# Mutating a nanobody against a thioredoxin family protein

The target is a thioredoxin family protein from the bacterium Priestia megaterium. The site considered here spans a helix, a neighbouring strand and nearby loop residues.

Target sequence: MINITVFTQNNCRNCAPVKLYLNDITPTLENVEFKYVNLDEVLPEVKESYKAKHRLMAAPTILFFRNEHEMARTSGITAIDDFLDCLEYARNAK

Starting nanobody (VHH) sequence: EVQLVESGGGLVQPGGSLRLSCTASGMTSRYSRMGWYRQAPGNQRELAATITNLGVTRYADSVKGRFTISRDKNTVYLQMNSLKPEDTAVYYCHLKLFIGPDTRDQYWGQGTQVTVSS

Structure prediction before any mutation:
């Protein structure tokens, strides 16, 4: 089981394409769970907590967890390009 | 600290060839993707070609059959053949790392201008 958290924000040029891509491929993925968090739709203190805890530096940022451990991440304009490779790495890395 | 050193751009006529190179210094990783993204004036930066340390390649449709990416450890090469004016852009070397919870998982080069014009 890979848990995938997708952080987005408002006025984010690369966030909509990522959501469309993920919606398109999600039916083909096995043993994954998605969580979507728009950082501008949470309280400011919650937003800052997410940014500090996960060191979020770009939008979108996608984190890949196995057993609550971050195995991989991708962000920004390359997020779509790196997604499947990050997922494969997260499944197979020790 | 990882640094990307790029070379090989320039001005070429349509139908010509150029070869770009990029070396990642300061880090060696068994799990990485390196390659080139390009940005033409007025456009977003887009993937041109990438290759993993295991030899898995990806190409934009617009360059398939004309561009060839190859990799020797931490150095990648982009052979660009049959160049067209539409290939005119700044080409940025890109490094993606797949290691643990490191907060910096991506590096970009300074960019190399490629101009295809008669």
């Amino acid at each position: 089981m890979i848990n995938i958290t997708v952080f987005t924000q408002n006025n984010c040029r690369n966030c909509a394409p990522v959501k469309l891509y993920l919606n398109d491929i999600t039916p083909t993925l096995e043993n994954v769970e998605f969580k979507y968090v728009n950082l501008d739709e949470v309280l400011p203190e919650v937003k800052e907590s997410y940014k500090a805890k996960h060191r979020l530096m770009a939008a979108p940022t996608i984190l890949f967890f196995r057993n609550e451990h971050e195995m991989a991440r991708t962000s920004g304009i390359t997020a779509i390009d790196d997604f499947l490779d990050c997922l494969e790495y997260a499944r197979n890395a020790k | 600290e990882v640094q990307l050193v790029e070379s090989g751009g320039g001005l070429v006529q349509p139908g010509g060839s150029l070869r770009l190179s990029c070396t990642a210094s300061g880090m060696t990783s068994r799990y990485s993707r390196m390659g080139w993204y390009r940005q033409a004036p007025g456009n977003q930066r887009e993937l041109a070609a990438t290759i993993t340390n295991l030899g898995v390649t990806r190409y934009a449709d617009s360059v398939k059959g004309r561009f060839t990416i190859s990799r020797d450890k931490n150095t990648v090469y982009l052979q660009m053949n049959s160049l067209k004016p539409e290939d005119t852009a700044v080409y940025y070397c890109h490094l993606k790392l797949f290691i643990g919870p490191d907060t910096r998982d991506q590096y970009w080069g300074q960019g190399t201008q490629v101009t295809v014009s008669s």

Numbering is sequential along each chain and follows no antibody scheme. The target's helix includes D81, D82, L84, D85, C86, E88, Y89 and N92, and its strand includes E70 to R73. All structures and outcomes below come from a predictive model, not from measurement, so real binding may differ. Each candidate mutates the running best, which is initially the starting nanobody.

## Y31H/R58F

What does Y31H in CDR1 do together with R58F in CDR2?

Prediction: Computed binding goes down. The mutations shrink an aromatic side chain and remove a positive charge, but neither the start nor this candidate docks reliably, so contacts cannot explain the loss.

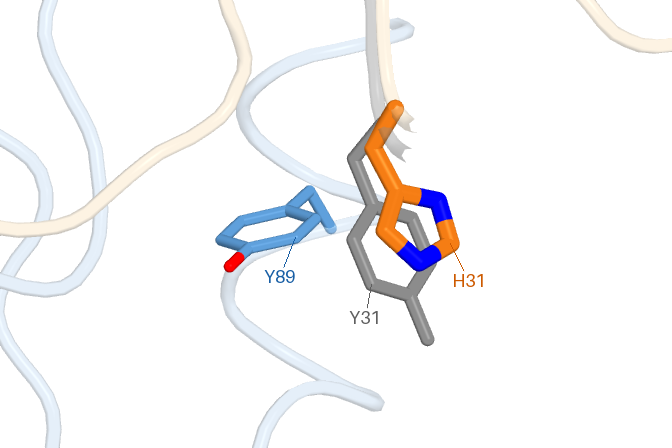
Y31H is shown near target Y89, with the old side chain gray, the new one orange and target residues blue. The close-ups each come from a single predicted structure, whose polar contacts are dashed; the text counts only contacts that most of the models share.

## K96R

How does the nanobody respond to K96R in CDR3?

Prediction: Its predicted affinity falls. Arginine keeps the positive charge in a broader, flatter group. With the binding mode uncertain before and after, the cause is unclear.

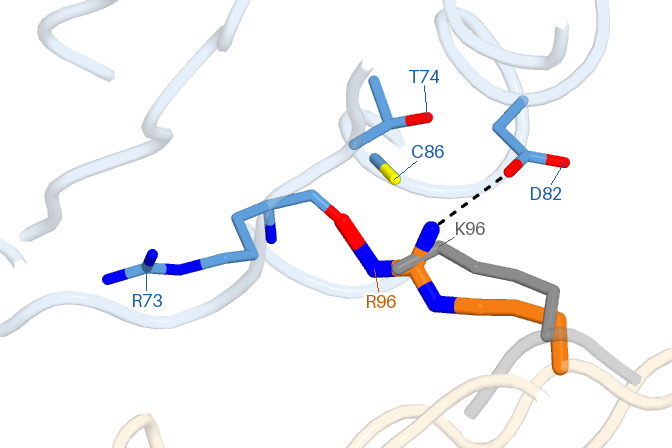
K96R is shown with target R73, T74, D82 and C86.

## K96R/I99L/G100A

What if K96R comes with I99L and G100A, also in CDR3?

Prediction: Computed binding goes down, and the start remains the running best. Leucine moves a hydrophobic branch and alanine restricts the backbone, but there is no dependable complex in which to judge either.

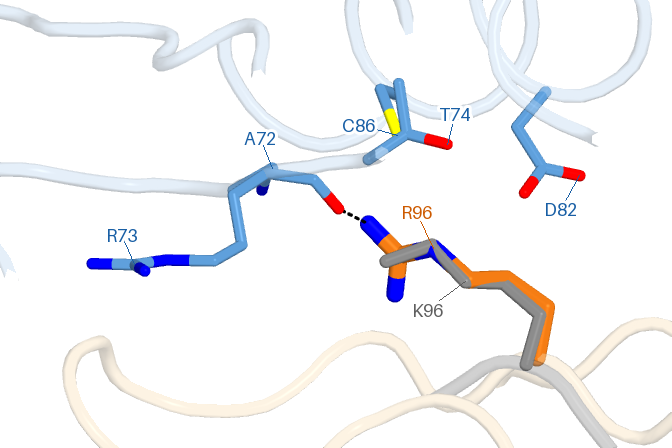
K96R is drawn beside target A72, R73, T74, D82 and C86.

## D105S

What comes of removing a negative charge from CDR3 with D105S?

Prediction: Predicted affinity falls, so D105 stays. The nanobody's placement is unresolved with either residue, leaving no contact to account for the result.

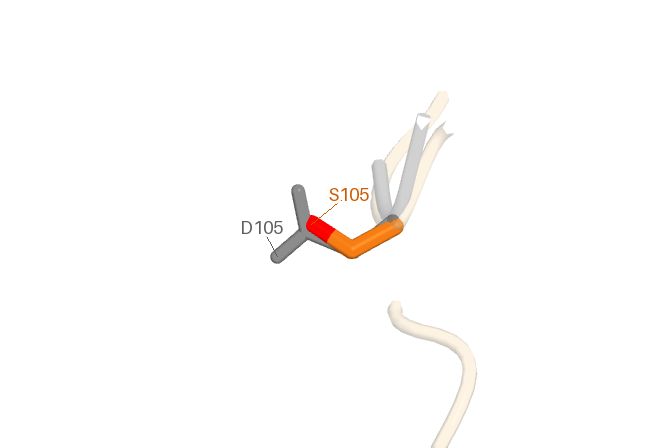
D105S is shown with the old binder laid onto the new pose and no target residue close enough to draw.

## T52S

Does trimming a methyl group from CDR2 with T52S matter?

Prediction: Computed binding goes up, and this candidate becomes the running best. The previously unsettled nanobody now takes a defined position, with its S52 hydrogen bonding to target D85. Serine keeps threonine's hydroxyl with less bulk, which may make the acidic helix easier to approach.

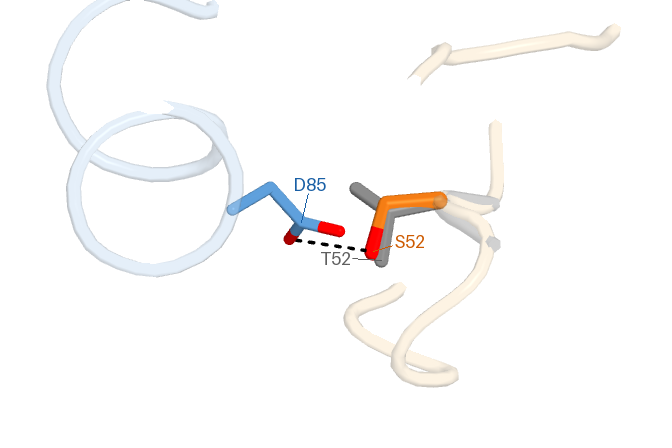
T52S is shown by target D85, with the old binder laid onto the new pose.

## L54P/G100L

With S52 in place, how does L54P in CDR2 fare alongside G100L in CDR3?

Prediction: Predicted affinity falls sharply. In the running best, binder L54 rests against target D85 and hydrogen bonds to it through the backbone, while binder G100 grazes target E70 and M71. The candidate no longer docks reliably. Proline lacks a backbone NH to donate, and leucine adds bulk to a flexible position, so either could be responsible.

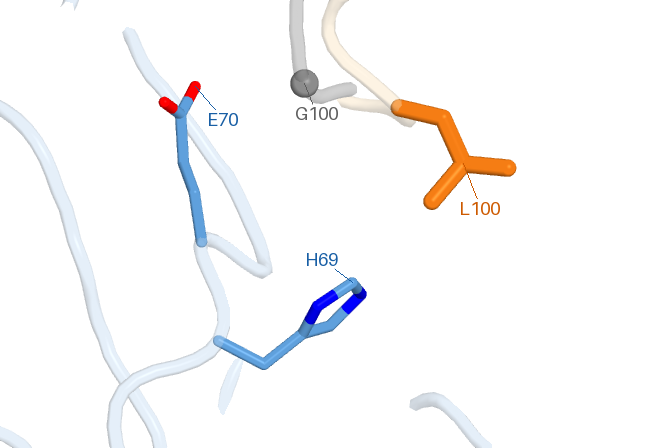
G100L is shown near target H69 and E70, with the variant laid onto the earlier design's pose.

## L54N/V56L/D105E

What follows from L54N and V56L in CDR2, plus D105E in CDR3?

Prediction: Predicted affinity rises, and all three mutations are carried forward. The nanobody shifts on the helix. Its residue 54 moves from target D85 to lie against E88, and its residue 56 leaves target D81 for L84, a more natural partner for a hydrophobic side chain. Binder Y31 gains packing with target N92 and A93 and a hydrogen bond to the N92 backbone. Binder residue 105 makes no lasting contact in either form. The leucine pairing may help, but no mutation can be credited alone.

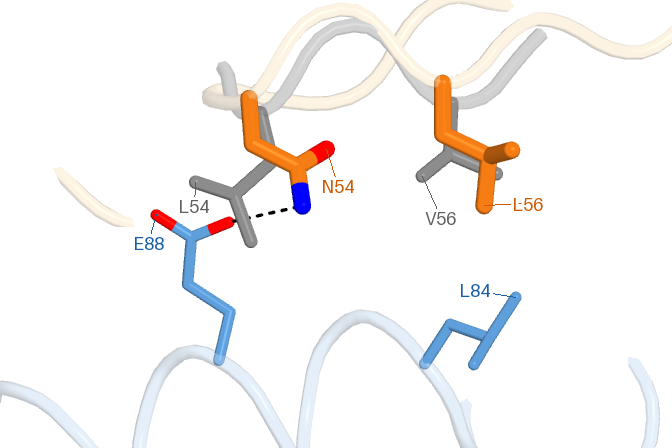
L54N/V56L is shown with target L84 and E88, with the old binder laid onto the new pose.

## R33H/N54P/K96L

What is the effect of R33H/N54P/K96L, one mutation in each CDR?

Prediction: Computed binding goes down steeply. Binder R33 forms salt bridges with target D82 and D85 and hydrogen bonds to the D81 backbone, binder K96 pairs with target D82, and binder N54 lies against target E88. After mutation, no clear binding mode survives. Leucine is uncharged and histidine mostly so, making lost charge pairing a likely cause, though proline may contribute.

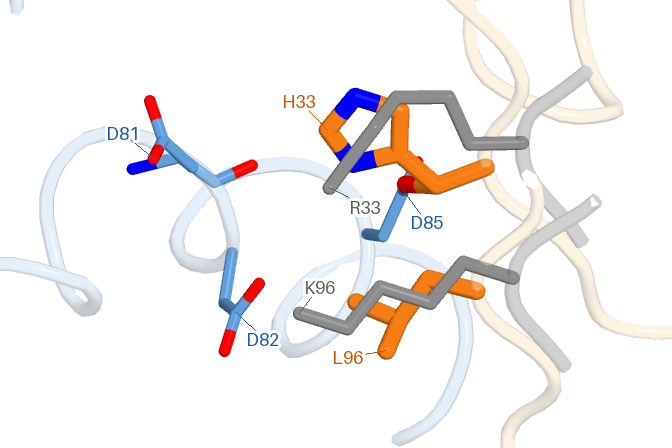
R33H/K96L is shown with target D81, D82 and D85.

## S32D/G100E

How do two added acids, S32D in CDR1 and G100E in CDR3, affect the design?

Prediction: There is a large fall in predicted affinity. Binder S32 and G100 only brush target D85 and Y89, respectively, and their replacements find no stable partner. Binder Y31 loses its hold on target A93 and the N92 backbone, and binder R33 loses its bond to the target D81 backbone. New contacts do not compensate: binder Y31, R58 and P101 engage target E88, D85 and A72, respectively. Repulsion from the acidic helix may drive this rearrangement.

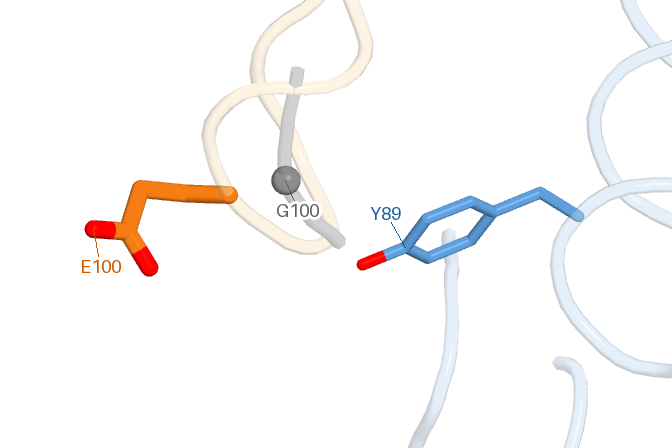
G100E is shown beside target Y89.

## R33H/I99L/G100A

What happens when R33H accompanies I99L and G100A?

Prediction: Computed binding goes far down, and the nanobody's placement becomes uncertain. Binder K96 is intact this time, but short, mostly neutral histidine is unlikely to reproduce the salt bridges from binder R33 to target D82 and D85. The CDR3 mutations could also disturb contacts with target Y89, which hydrogen bonds to the binder's I99 backbone and lightly meets its G100.

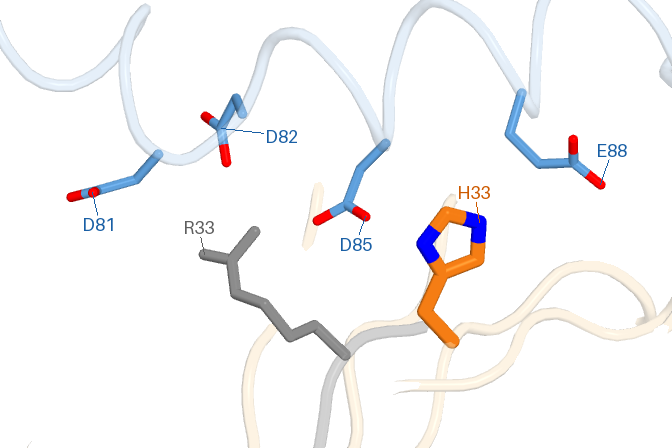
R33H is drawn with target D81, D82, D85 and E88.

## S52G/R58Y

Where do S52G and R58Y, both in CDR2, take the design?

Prediction: Predicted affinity falls a long way. In the running best, binder S52 only skims target D85, while binder R58 forms a salt bridge with target D81. The candidate has no settled position. Tyrosine cannot supply that charge and glycine may loosen the loop, but their effects cannot be separated.

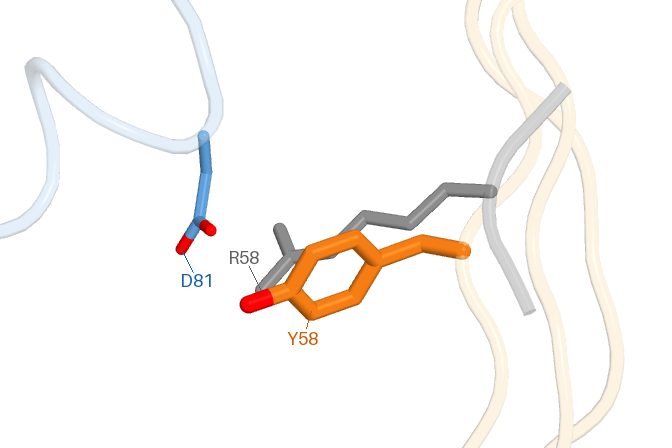
R58Y is shown next to target D81.

## Y31V

What does Y31V in CDR1 do on its own?

Prediction: Computed binding goes down sharply. Binder Y31 spreads across target E88, Y89, N92 and A93 and hydrogen bonds to the N92 backbone. With valine, the nanobody no longer docks convincingly. This lone mutation suggests that the end of the helix favors tyrosine's reach, ring surface or hydroxyl, all of which valine lacks.

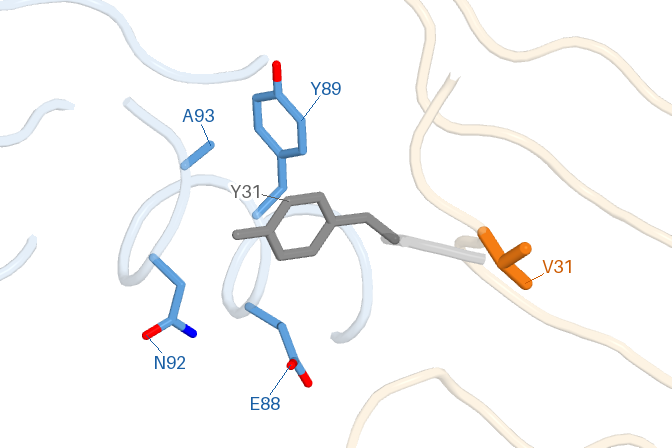
Y31V is shown with target E88, Y89, N92 and A93, with the variant laid onto the earlier design's pose.

## R58K/P101W

How does R58K in CDR2 combine with P101W in CDR3?

Prediction: The pair brings a steep fall in predicted affinity. Beforehand, binder R58 pairs with target D81, and binder P101 sits against target M71 while sharing a backbone-to-backbone hydrogen bond with target R73. Afterwards, the complex is poorly defined. Bulky tryptophan may upset the loop's fit along the strand, although lysine's shorter reach could also matter despite its retained charge.

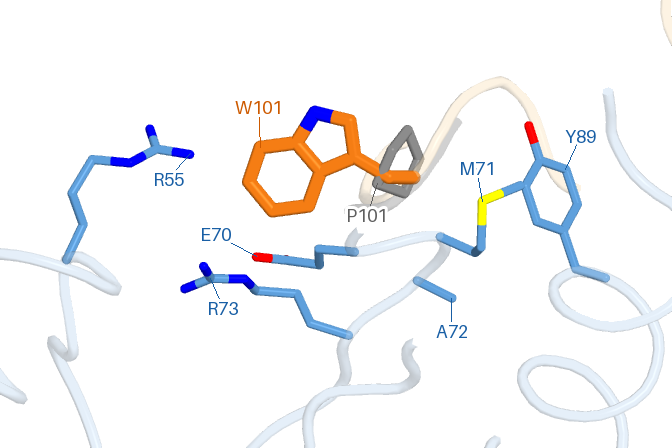
P101W is shown among target R55, E70, M71, A72, R73 and Y89.

## N54R

What results from adding a positive charge to CDR2 with N54R?

Prediction: Predicted affinity falls heavily, so N54 stays. Like asparagine, the arginine lies against target E88, and it adds a salt bridge there. Binder R58 also gains packing with target D81. These contacts do not explain the loss, a reminder that a new salt bridge need not improve a design.

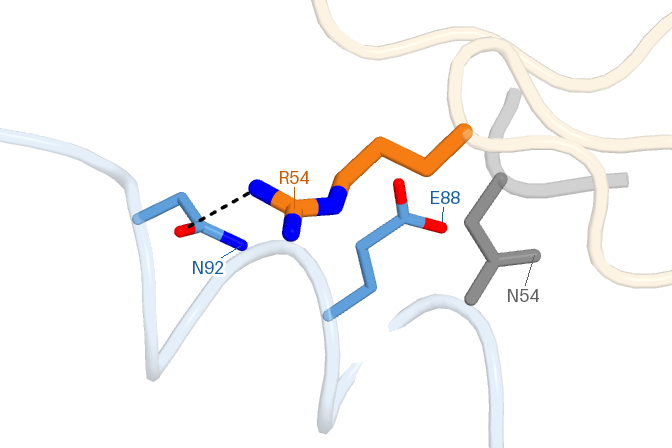
N54R is shown with target E88 and N92.

## Y31L/L56I/K96N

How does Y31L/L56I/K96N, spread over all three CDRs, compare with the running best?

Prediction: Computed binding goes down by a wide margin. Before mutation, binder Y31 covers the end of the target helix, binder L56 meets target L84, and binder K96 pairs with target D82. The candidate lacks a reliable binding mode. Losing the tyrosine ring echoes Y31V, but the missing charge at 96 and altered branching at 56 may share the blame.

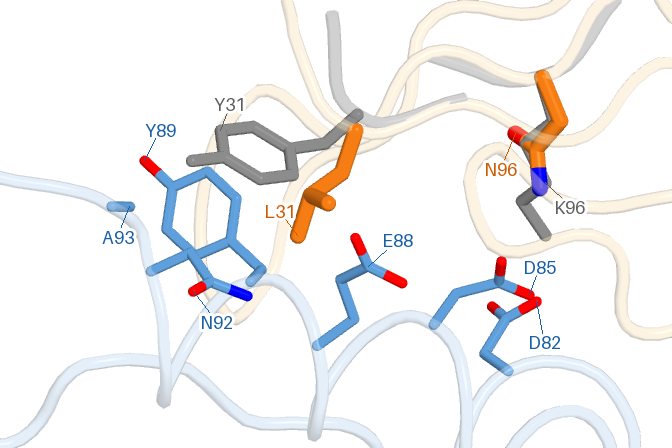
Y31L/K96N is shown with target D82, D85, E88, Y89, N92 and A93, with the variant laid onto the earlier design's pose.

## R30S/N53R

What about R30S in CDR1 together with N53R in CDR2?

Prediction: Predicted affinity rises, making this candidate the running best. Binder N53 hydrogen bonds to target E88, whereas R53 lies against it and forms a salt bridge. Binder R30 has only a glancing contact with target N92, and S30 has no persistent partner. In effect, a positive charge moves from the rim to an acidic partner, a plausible benefit, though neither mutation is tested alone.

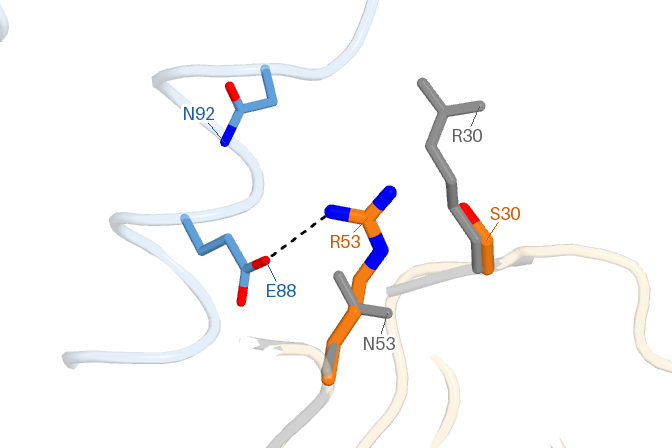
R30S/N53R is shown with target E88 and N92.

## R33P/G100I

With S30 and R53 in place, what do R33P in CDR1 and G100I in CDR3 do?

Prediction: Computed binding goes down greatly, and the running best stands. Binder R33 holds target D82, D85 and the D81 backbone, while binder G100 just reaches target Y89. The candidate cannot be placed with confidence. Proline removes the charge and constrains the backbone, which probably hurts, and isoleucine may also strain CDR3.

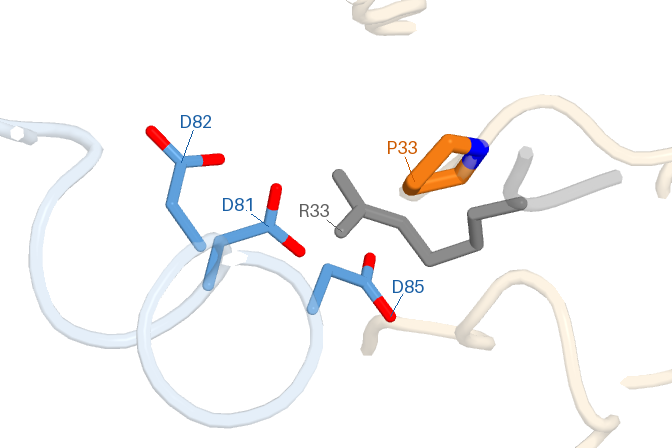
R33P is shown with target D81, D82 and D85.

## The overall best design

The best design carries R30S/T52S/N53R/L54N/V56L/D105E. Its predicted affinity is far above that of the start, although its modelled interface is only moderately certain.

Final sequence: EVQLVESGGGLVQPGGSLRLSCTASGMTSSYSRMGWYRQAPGNQRELAATISRNGLTRYADSVKGRFTISRDKNTVYLQMNSLKPEDTAVYYCHLKLFIGPDTREQYWGQGTQVTVSS

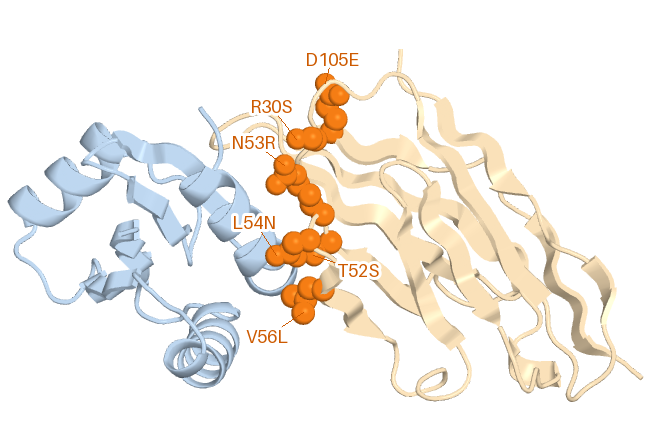
The whole final complex is shown with the target pale blue, the binder pale orange and side chains that differ from the start as orange spheres.

## What this target wants from a binder

The predictions favor long, positive side chains facing the acidic helix: binder R33 at target D82 and D85, binder K96 at D82, binder R58 at D81 and binder R53 at E88. Placement matters, since asparagine does much better than arginine at binder position 54. At binder position 52, serine is favored over threonine.

Around these charges, the predictions favor tyrosine at binder position 31, covering target Y89, N92 and A93 and hydrogen bonding to the backbones of the latter two. Binder L56 offers a hydrophobic partner to target L84, and binder F98, never mutated here, lies over target D82, D85 and C86. Along the strand, binder P101 meets target M71 and R73, with binder D102 and R104 also engaging R73.

The clearest mutations to avoid are Y31V and N54R, each costly to predicted affinity on its own, with smaller losses for K96R and D105S in the starting design. Combined mutations also argue, less directly, against replacing binder R33, R58, K96 or P101, adding acids at 32 and 100, putting proline at 54, or giving G100 a side chain.